Client: Which surface of the target does this binder cover? The target is a DUF4268 domain-containing protein, or possibly one domain of it, and the binder is a 66-residue minibinder.

Target sequence: MFSKEESRQLRELFWTSFGKSFPRKWVLYDTKIKGFSFKFHFDTKTAFVTLDVEEDLENRIKHWEKLESLKSILKEDYLPDAIFEEEFLLDNGKEISRIYVPLEQKVSIHNKNTWQEVMEFFNDKMDKFEMFFEDYADILKDD

Starting binder sequence: DDDDDDFLLKIYYDEDDDEVHYSSRGADGLSREEIYSRFALFLNAFGDEMSDEAKEELLEVLRELQ

Predicted structure:
Amino acid sequence: MFSKEESRQLRELFWTSFGKSFPRKWVLYDTKIKGFSFKFHFDTKTAFVTLDVEEDLENRIKHWEKLESLKSILKEDYLPDAIFEEEFLLDNGKEISRIYVPLEQKVSIHNKNTWQEVMEFFNDKMDKFEMFFEDYADILKDD
Amino acid sequence: DDDDDDFLLKIYYDEDDDEVHYSSRGADGLSREEIYSRFALFLNAFGDEMSDEAKEELLEVLRELQ
Repeated sequence: MFSKEESRQLRELFWTSFGKSFPRKWVLYDTKIKGFSFKFHFDTKTAFVTLDVEEDLENRIKHWEKLESLKSILKEDYLPDAIFEEEFLLDNGKEISRIYVPLEQKVSIHNKNTWQEVMEFFNDKMDKFEMFFEDYADILKDD
Repeated sequence: DDDDDDFLLKIYYDEDDDEVHYSSRGADGLSREEIYSRFALFLNAFGDEMSDEAKEELLEVLRELQ
């Protein structure tokens, strides 16, 4: 069991190592669409990549309708395991819309033996997610 | 001898003073794109622990690096 400080040091090491091992510019917060962001998630139990829509309800519904219209394309050509959650409740009580791809194996940021597998998963899945986004960005930006 | 030589740019968040800190050992060897990526991954990993004000300051840094 790790102290708060030991856990923080492991997280800092993981993300620094990931950035060095896969030194590309991930889109993340630079989607050019208000409310859209890509994120990597890795904790003591799970790892996943996600596309989040964080905005007021009216705009979130409009964005989500566009994403739902592209669901078949996303799953057939890019990410078969993508999961669509229109109403995802964050730990702080905020509701967002989320499309995510989970890593099915047991992994933990406290277990360095799982780090290489997680980094390769992140690189592969986020690359495909960003290709989808690039290919369909004009539709997603359309009012 | 140490992995520290591989980190030209180190970033961390101090909860006690609500500030993002960074240090570098000649980060002029890193491209603007690489620096952007390091700050963006940091926000991705630690953003949930940061105040809204600290997050907005980091987002402004990212905008300036684009």

Consultant: It covers a helical stretch of the target from Lys4 to Lys20, the following loop around Lys25 and Tyr29, and a strand carrying Phe40. The patch mixes aromatic and charged side chains, and the binder meets it mainly with its first helix. All structures and outcomes here are computed rather than measured, so real binding may differ.

Client: The first round changes the binder's Glu49 to Asn. What does that do to binding?

Consultant: It leaves predicted binding about unchanged. Glu49, on the first helix, forms salt bridges with the target's Arg8 and Arg11, while the shorter, neutral Asn only grazes Arg11. Those bridges seem dispensable, perhaps because water competes for the charges. The starting design stays.

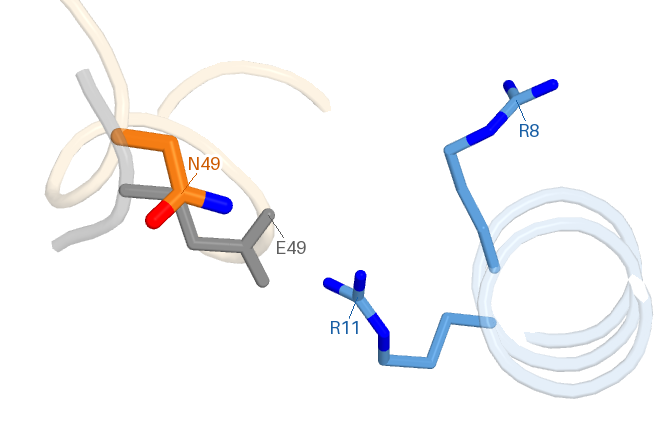
Glu49 to Asn beside the target's Arg8 and Arg11, with the old side chain gray, the new one orange and target residues blue. Each close-up shows one of several predicted models, with close polar atoms joined by dashes; the text counts only contacts that most of the models share.

Client: Would a variant taking Ala45 to Thr outcompete the starting design?

Consultant: No, it is predicted to lose. Ala45, also on the first helix, rests its methyl group against the target's Trp15. With Thr, the binder has no reliable placement, so there are no new contacts to interpret. A branched side chain may be too bulky there.

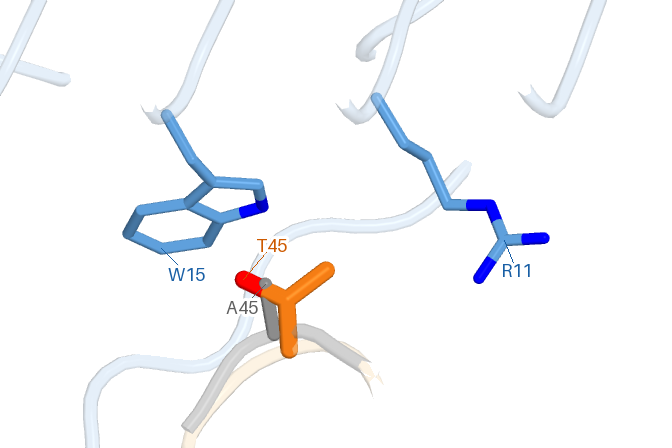
Ala45 to Thr, with the target's Arg11 and Trp15.

Client: And Ala45 to Pro: what's the effect?

Consultant: Negative, and strongly so in the prediction. Again, an uncertain placement replaces the contact with the target's Trp15. Proline adds a ring and lacks the backbone hydrogen that a helix uses, so it probably both crowds the site and distorts the helix. Ala stays.

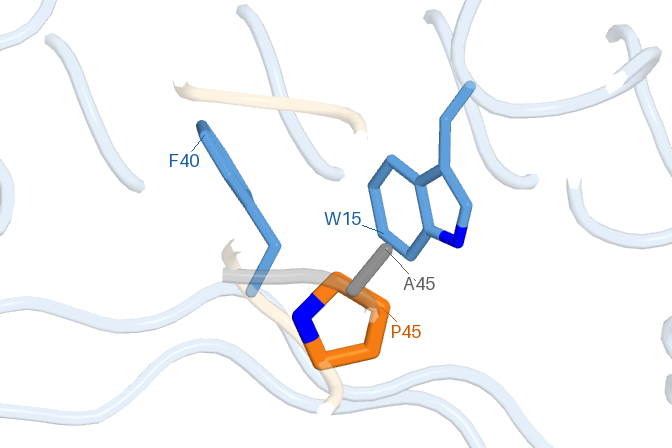
Ala45 to Pro, with the target's Trp15 and Phe40.

Client: Does the binder bind better with Arg38 to Gly?

Consultant: No, the prediction is about the same. Arg38, on the first helix, only brushes the target's Lys20, a like charge, and Gly makes no lasting contact. The arginine appears to contribute little, but removing it brings no gain, so the mutation is dropped.

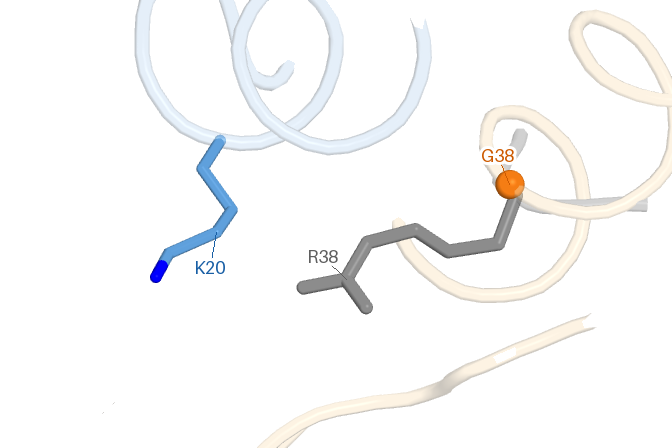
Arg38 to Gly, with the target's Lys20.

Client: Is the binder tighter or looser after changing Gln66 to Ser?

Consultant: Neither; predicted affinity roughly matches the starting design. Gln66, at the binder's tail end, hydrogen bonds to the target's Asp30. The shorter Ser just skims Asp30 and Lys25. A hydrogen bond from a chain end is probably too loosely held to matter much.

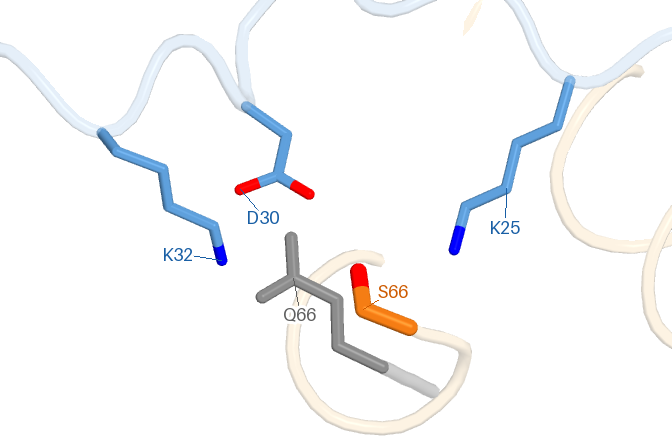
Gln66 to Ser, with the target's Lys25, Asp30 and Lys32.

Client: Explain what Arg38 to Met does to binding.

Consultant: It enhances predicted binding. Where Arg hardly reaches the target's Lys20, Met lies against Thr16 and Gly19 on the target's helix. Glycine has no side chain, leaving a shallow spot that a flexible, nonpolar neighbor can cover. Since Gly at binder position 38 makes no difference, the gain likely comes from this packing more than from removing the charge. The Met38 variant becomes the best design so far.

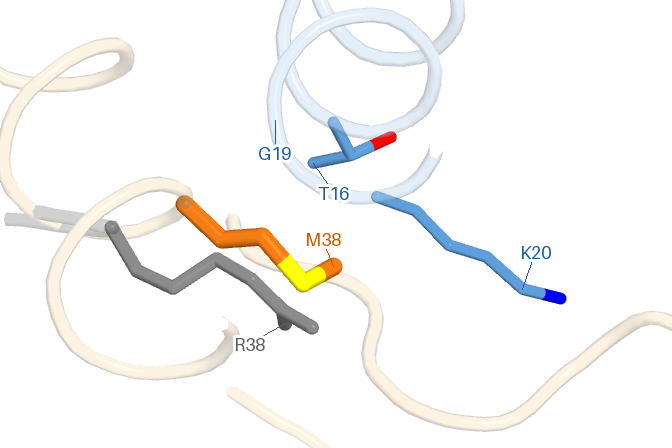
Arg38 to Met, with the target's Thr16, Gly19 and Lys20.

Client: Would changing that Met38 to Phe outcompete the best design so far?

Consultant: No, it would be expected to lose. Phe touches the target's Thr16 and Gly19, as Met does, and reaches Lys20 too, so the contacts alone don't explain the drop. A rigid ring may follow this surface less comfortably than a flexible chain. Met is retained.

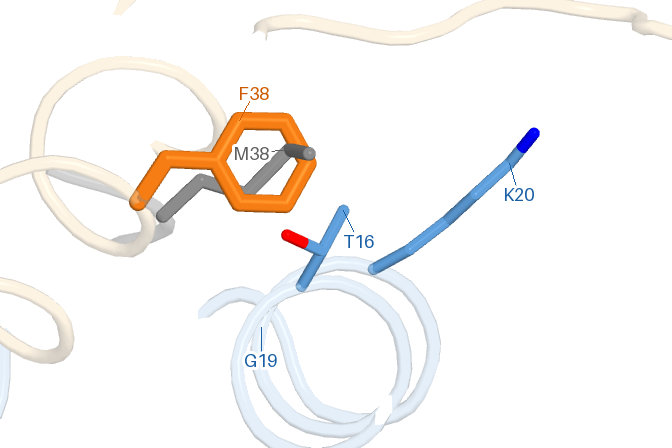
Met38 to Phe, with the target's Thr16, Gly19 and Lys20.

Client: What's the effect of taking the binder's Ile11 to Glu?

Consultant: Neutral, as modelled. Ile11, on the binder's first strand, has only a glancing contact with the target's Glu12, and the new Glu has no consistent partner. The position seems peripheral enough to tolerate a charge. Ile stays.

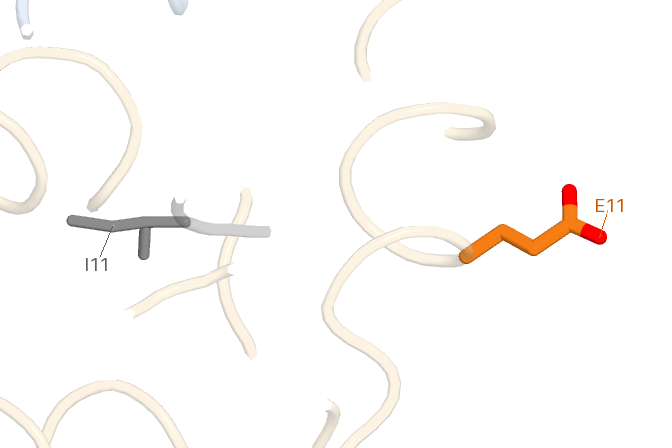
The binder's Ile11 to Glu, with the old binder laid onto the new pose and no target residue close enough to draw.

Client: Does Leu41 to Ile make it bind better?

Consultant: No, worse in the prediction. Leu41, on the first helix, nestles against the target's Trp15, Phe18 and Phe40. Ile keeps those neighbors and adds Trp26, so lost contact isn't the explanation. It branches closer to the backbone, which may suit both the helix and this aromatic cluster less well. Leu stays.

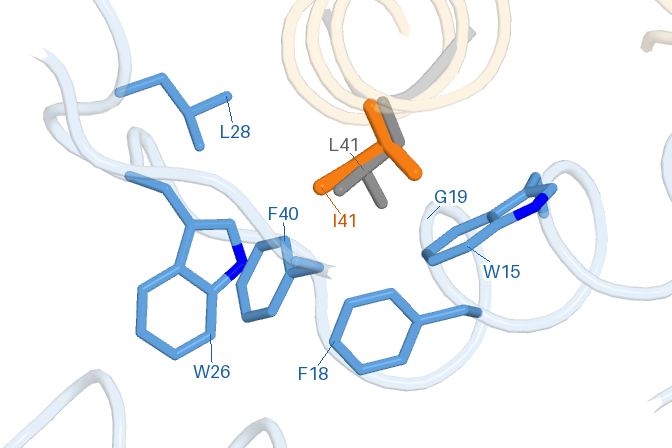
Leu41 to Ile, with the target's Trp15, Phe18, Gly19, Trp26, Leu28 and Phe40.

Client: Relative to the best design so far, is the binder tighter or looser with its Ile11 changed to Thr?

Consultant: Neither; the computed affinity is similar. Thr trades the faint touch on the target's Glu12 for a hydrogen bond to the target's Arg8. That bond may do little more than replace one with water. With Glu also neutral here, the position looks permissive, and it remains Ile.

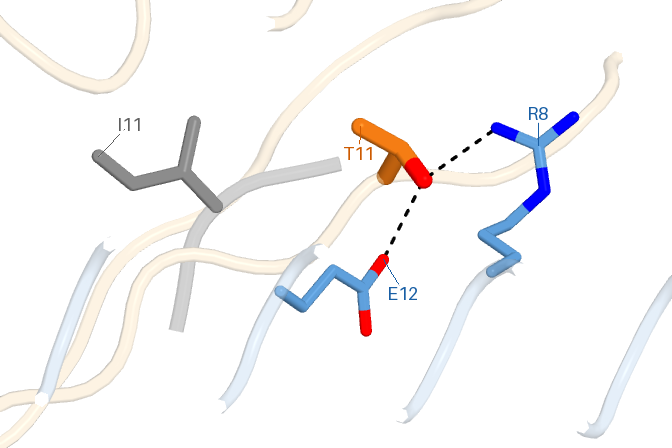
The binder's Ile11 to Thr, with the old binder laid onto the new pose, near the target's Arg8 and Glu12.

Client: What does Glu34 to Met do to binding?

Consultant: It is expected to leave binding much as it is. At this position on the first helix, both Glu and Met lean on Pro23 in the target's loop. Glutamate's carbon stem may already supply what that contact needs. The mutation isn't carried forward.

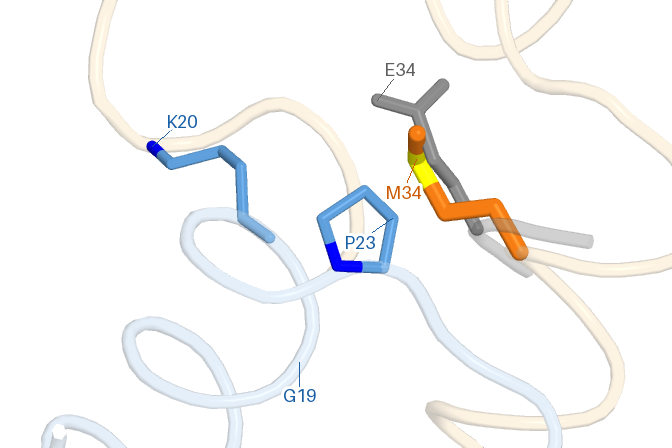
Glu34 to Met, with the target's Gly19, Lys20 and Pro23.

Client: Would a variant with Leu41 changed to Ser outcompete the best design so far?

Consultant: No, the prediction has it losing. Ser keeps the contact with the target's Trp15 but gives up Phe18 and Phe40. A small polar side chain probably leaves the aromatic cluster underfilled. Together with the Ile result, this suggests that the site wants both nonpolar bulk and the shape of Leu, which stays.

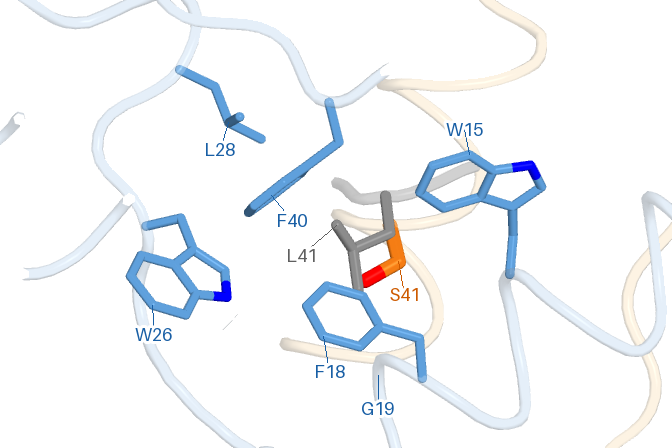
Leu41 to Ser, with the target's Trp15, Phe18, Gly19, Trp26, Leu28 and Phe40.

Client: What's the effect of Ala45 to Gly?

Consultant: Positive, by prediction. In the best design so far, Ala45 touches the target's Trp15 and makes a backbone hydrogen bond to the target's Arg11. Gly keeps the bond and loses the Trp15 contact. Meanwhile the binder's Ser37 moves its hydrogen bond from the backbone of the target's Arg24 to that of Gly19, and the binder's Tyr13 gains a backbone hydrogen bond to the target's Arg8.

Those shifts also appear with Ser41, which loses, so they can't be the whole reason. Glycine usually destabilizes a helix, but here even a methyl group may hold the surfaces apart, which would fit the poor showing of Thr and Pro. Gly45 joins Met38 in the best design so far.

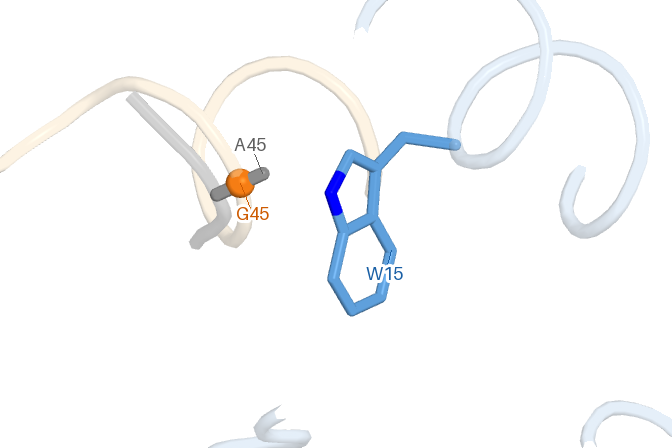
Ala45 to Gly, with the target's Trp15.

Client: Does the binder do better with its Tyr12 changed to Ser?

Consultant: Yes, it is predicted to bind better. Tyr12, on the first strand, presses against the target's Glu12, whereas Ser scarcely reaches it. No new contact accounts for the gain. Possibly the bulky ring crowds the glutamate or shields it from water. Ser12 is carried forward with Met38 and Gly45.

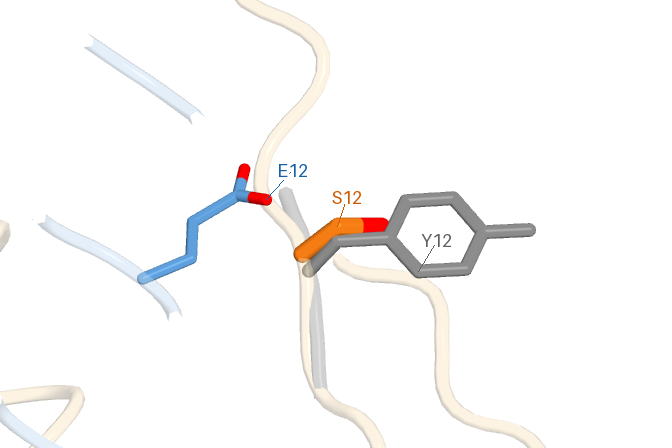
The binder's Tyr12 to Ser, with the target's Glu12.

Client: Is it tighter or looser with Glu57 to Lys?

Consultant: Neither; expected affinity is about level with the best design so far. This position on the binder's second helix has no persistent target contact with either residue, which probably explains why reversing the charge matters so little. Glu stays.

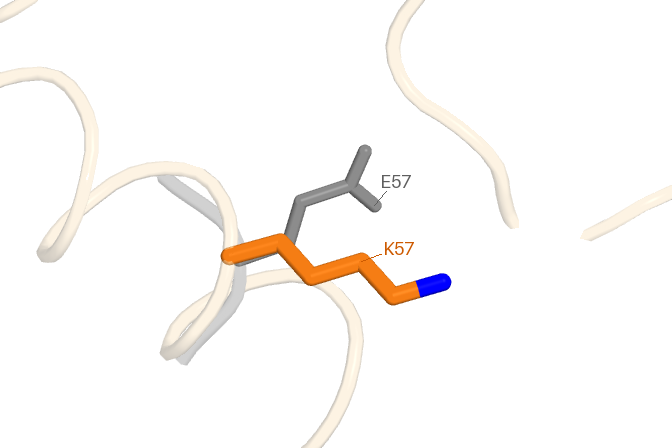
Glu57 to Lys, with no target residue close enough to draw.

Client: Explain what Glu64 to Ala does to binding.

Consultant: It leaves modelled binding essentially unchanged. Neither Glu nor Ala at this second-helix position engages the target in a lasting way, so there seems to be little to gain or lose. The mutation is dropped.

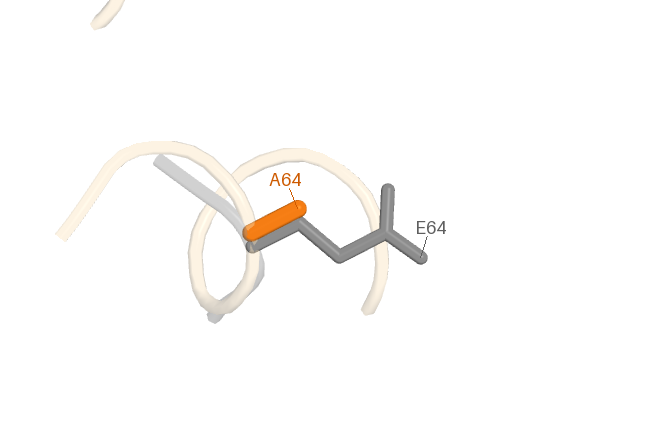
Glu64 to Ala, with no target residue close enough to draw.

Client: Which design comes out best overall?

Consultant: The one combining Arg38 to Met, Ala45 to Gly and Tyr12 to Ser. It is predicted to bind far better than the starting design, with a confidently modelled interface.

Final binder sequence: DDDDDDFLLKISYDEDDDEVHYSSRGADGLSREEIYSMFALFLNGFGDEMSDEAKEELLEVLRELQ

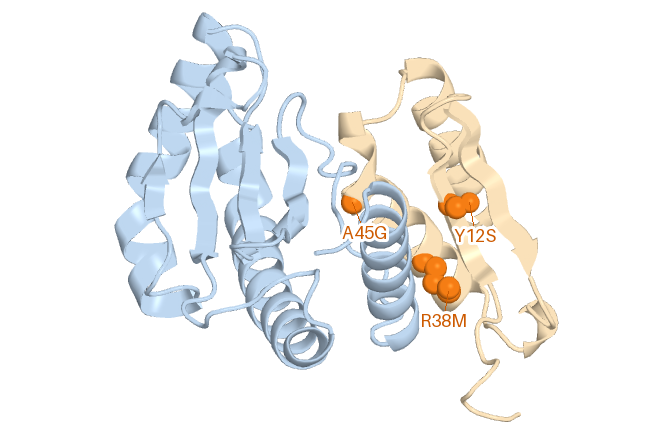
The whole final complex, with the target pale blue, the binder pale orange and side chains that differ from the start as orange spheres.

Client: So what does this target want from a binder?

Consultant: The predictions favor a closely fitted helix. They favor Leu at binder position 41, against the target's Trp15, Phe18, Trp26 and Phe40; flexible, nonpolar Met at 38, across the target's Thr16, Gly19 and Lys20; and Gly at 45, with its backbone bonded to the target's Arg11. On the binder's strand, small Ser is preferred to Tyr at 12.

Other contacts support that core, though no mutation tests them. The binder's Phe42 and Phe46 lie on the target's helix, Ser37 and Asn44 hydrogen bond to the target's backbone, and Leu59 and Leu62 meet the target's Tyr29. The binder's Tyr13 makes backbone hydrogen bonds to the target's Arg8 and Glu12, and its Glu15 pairs with the target's Lys4 and Arg8.

The predictions argue against Thr and especially Pro at binder position 45, Ile or Ser at 41, and Phe at 38. The substitutions tried at binder positions 11, 34, 49, 57, 64 and 66 make little difference. Side-chain size and shape at the center appear to matter more than extra contacts or polar bonds around the edge.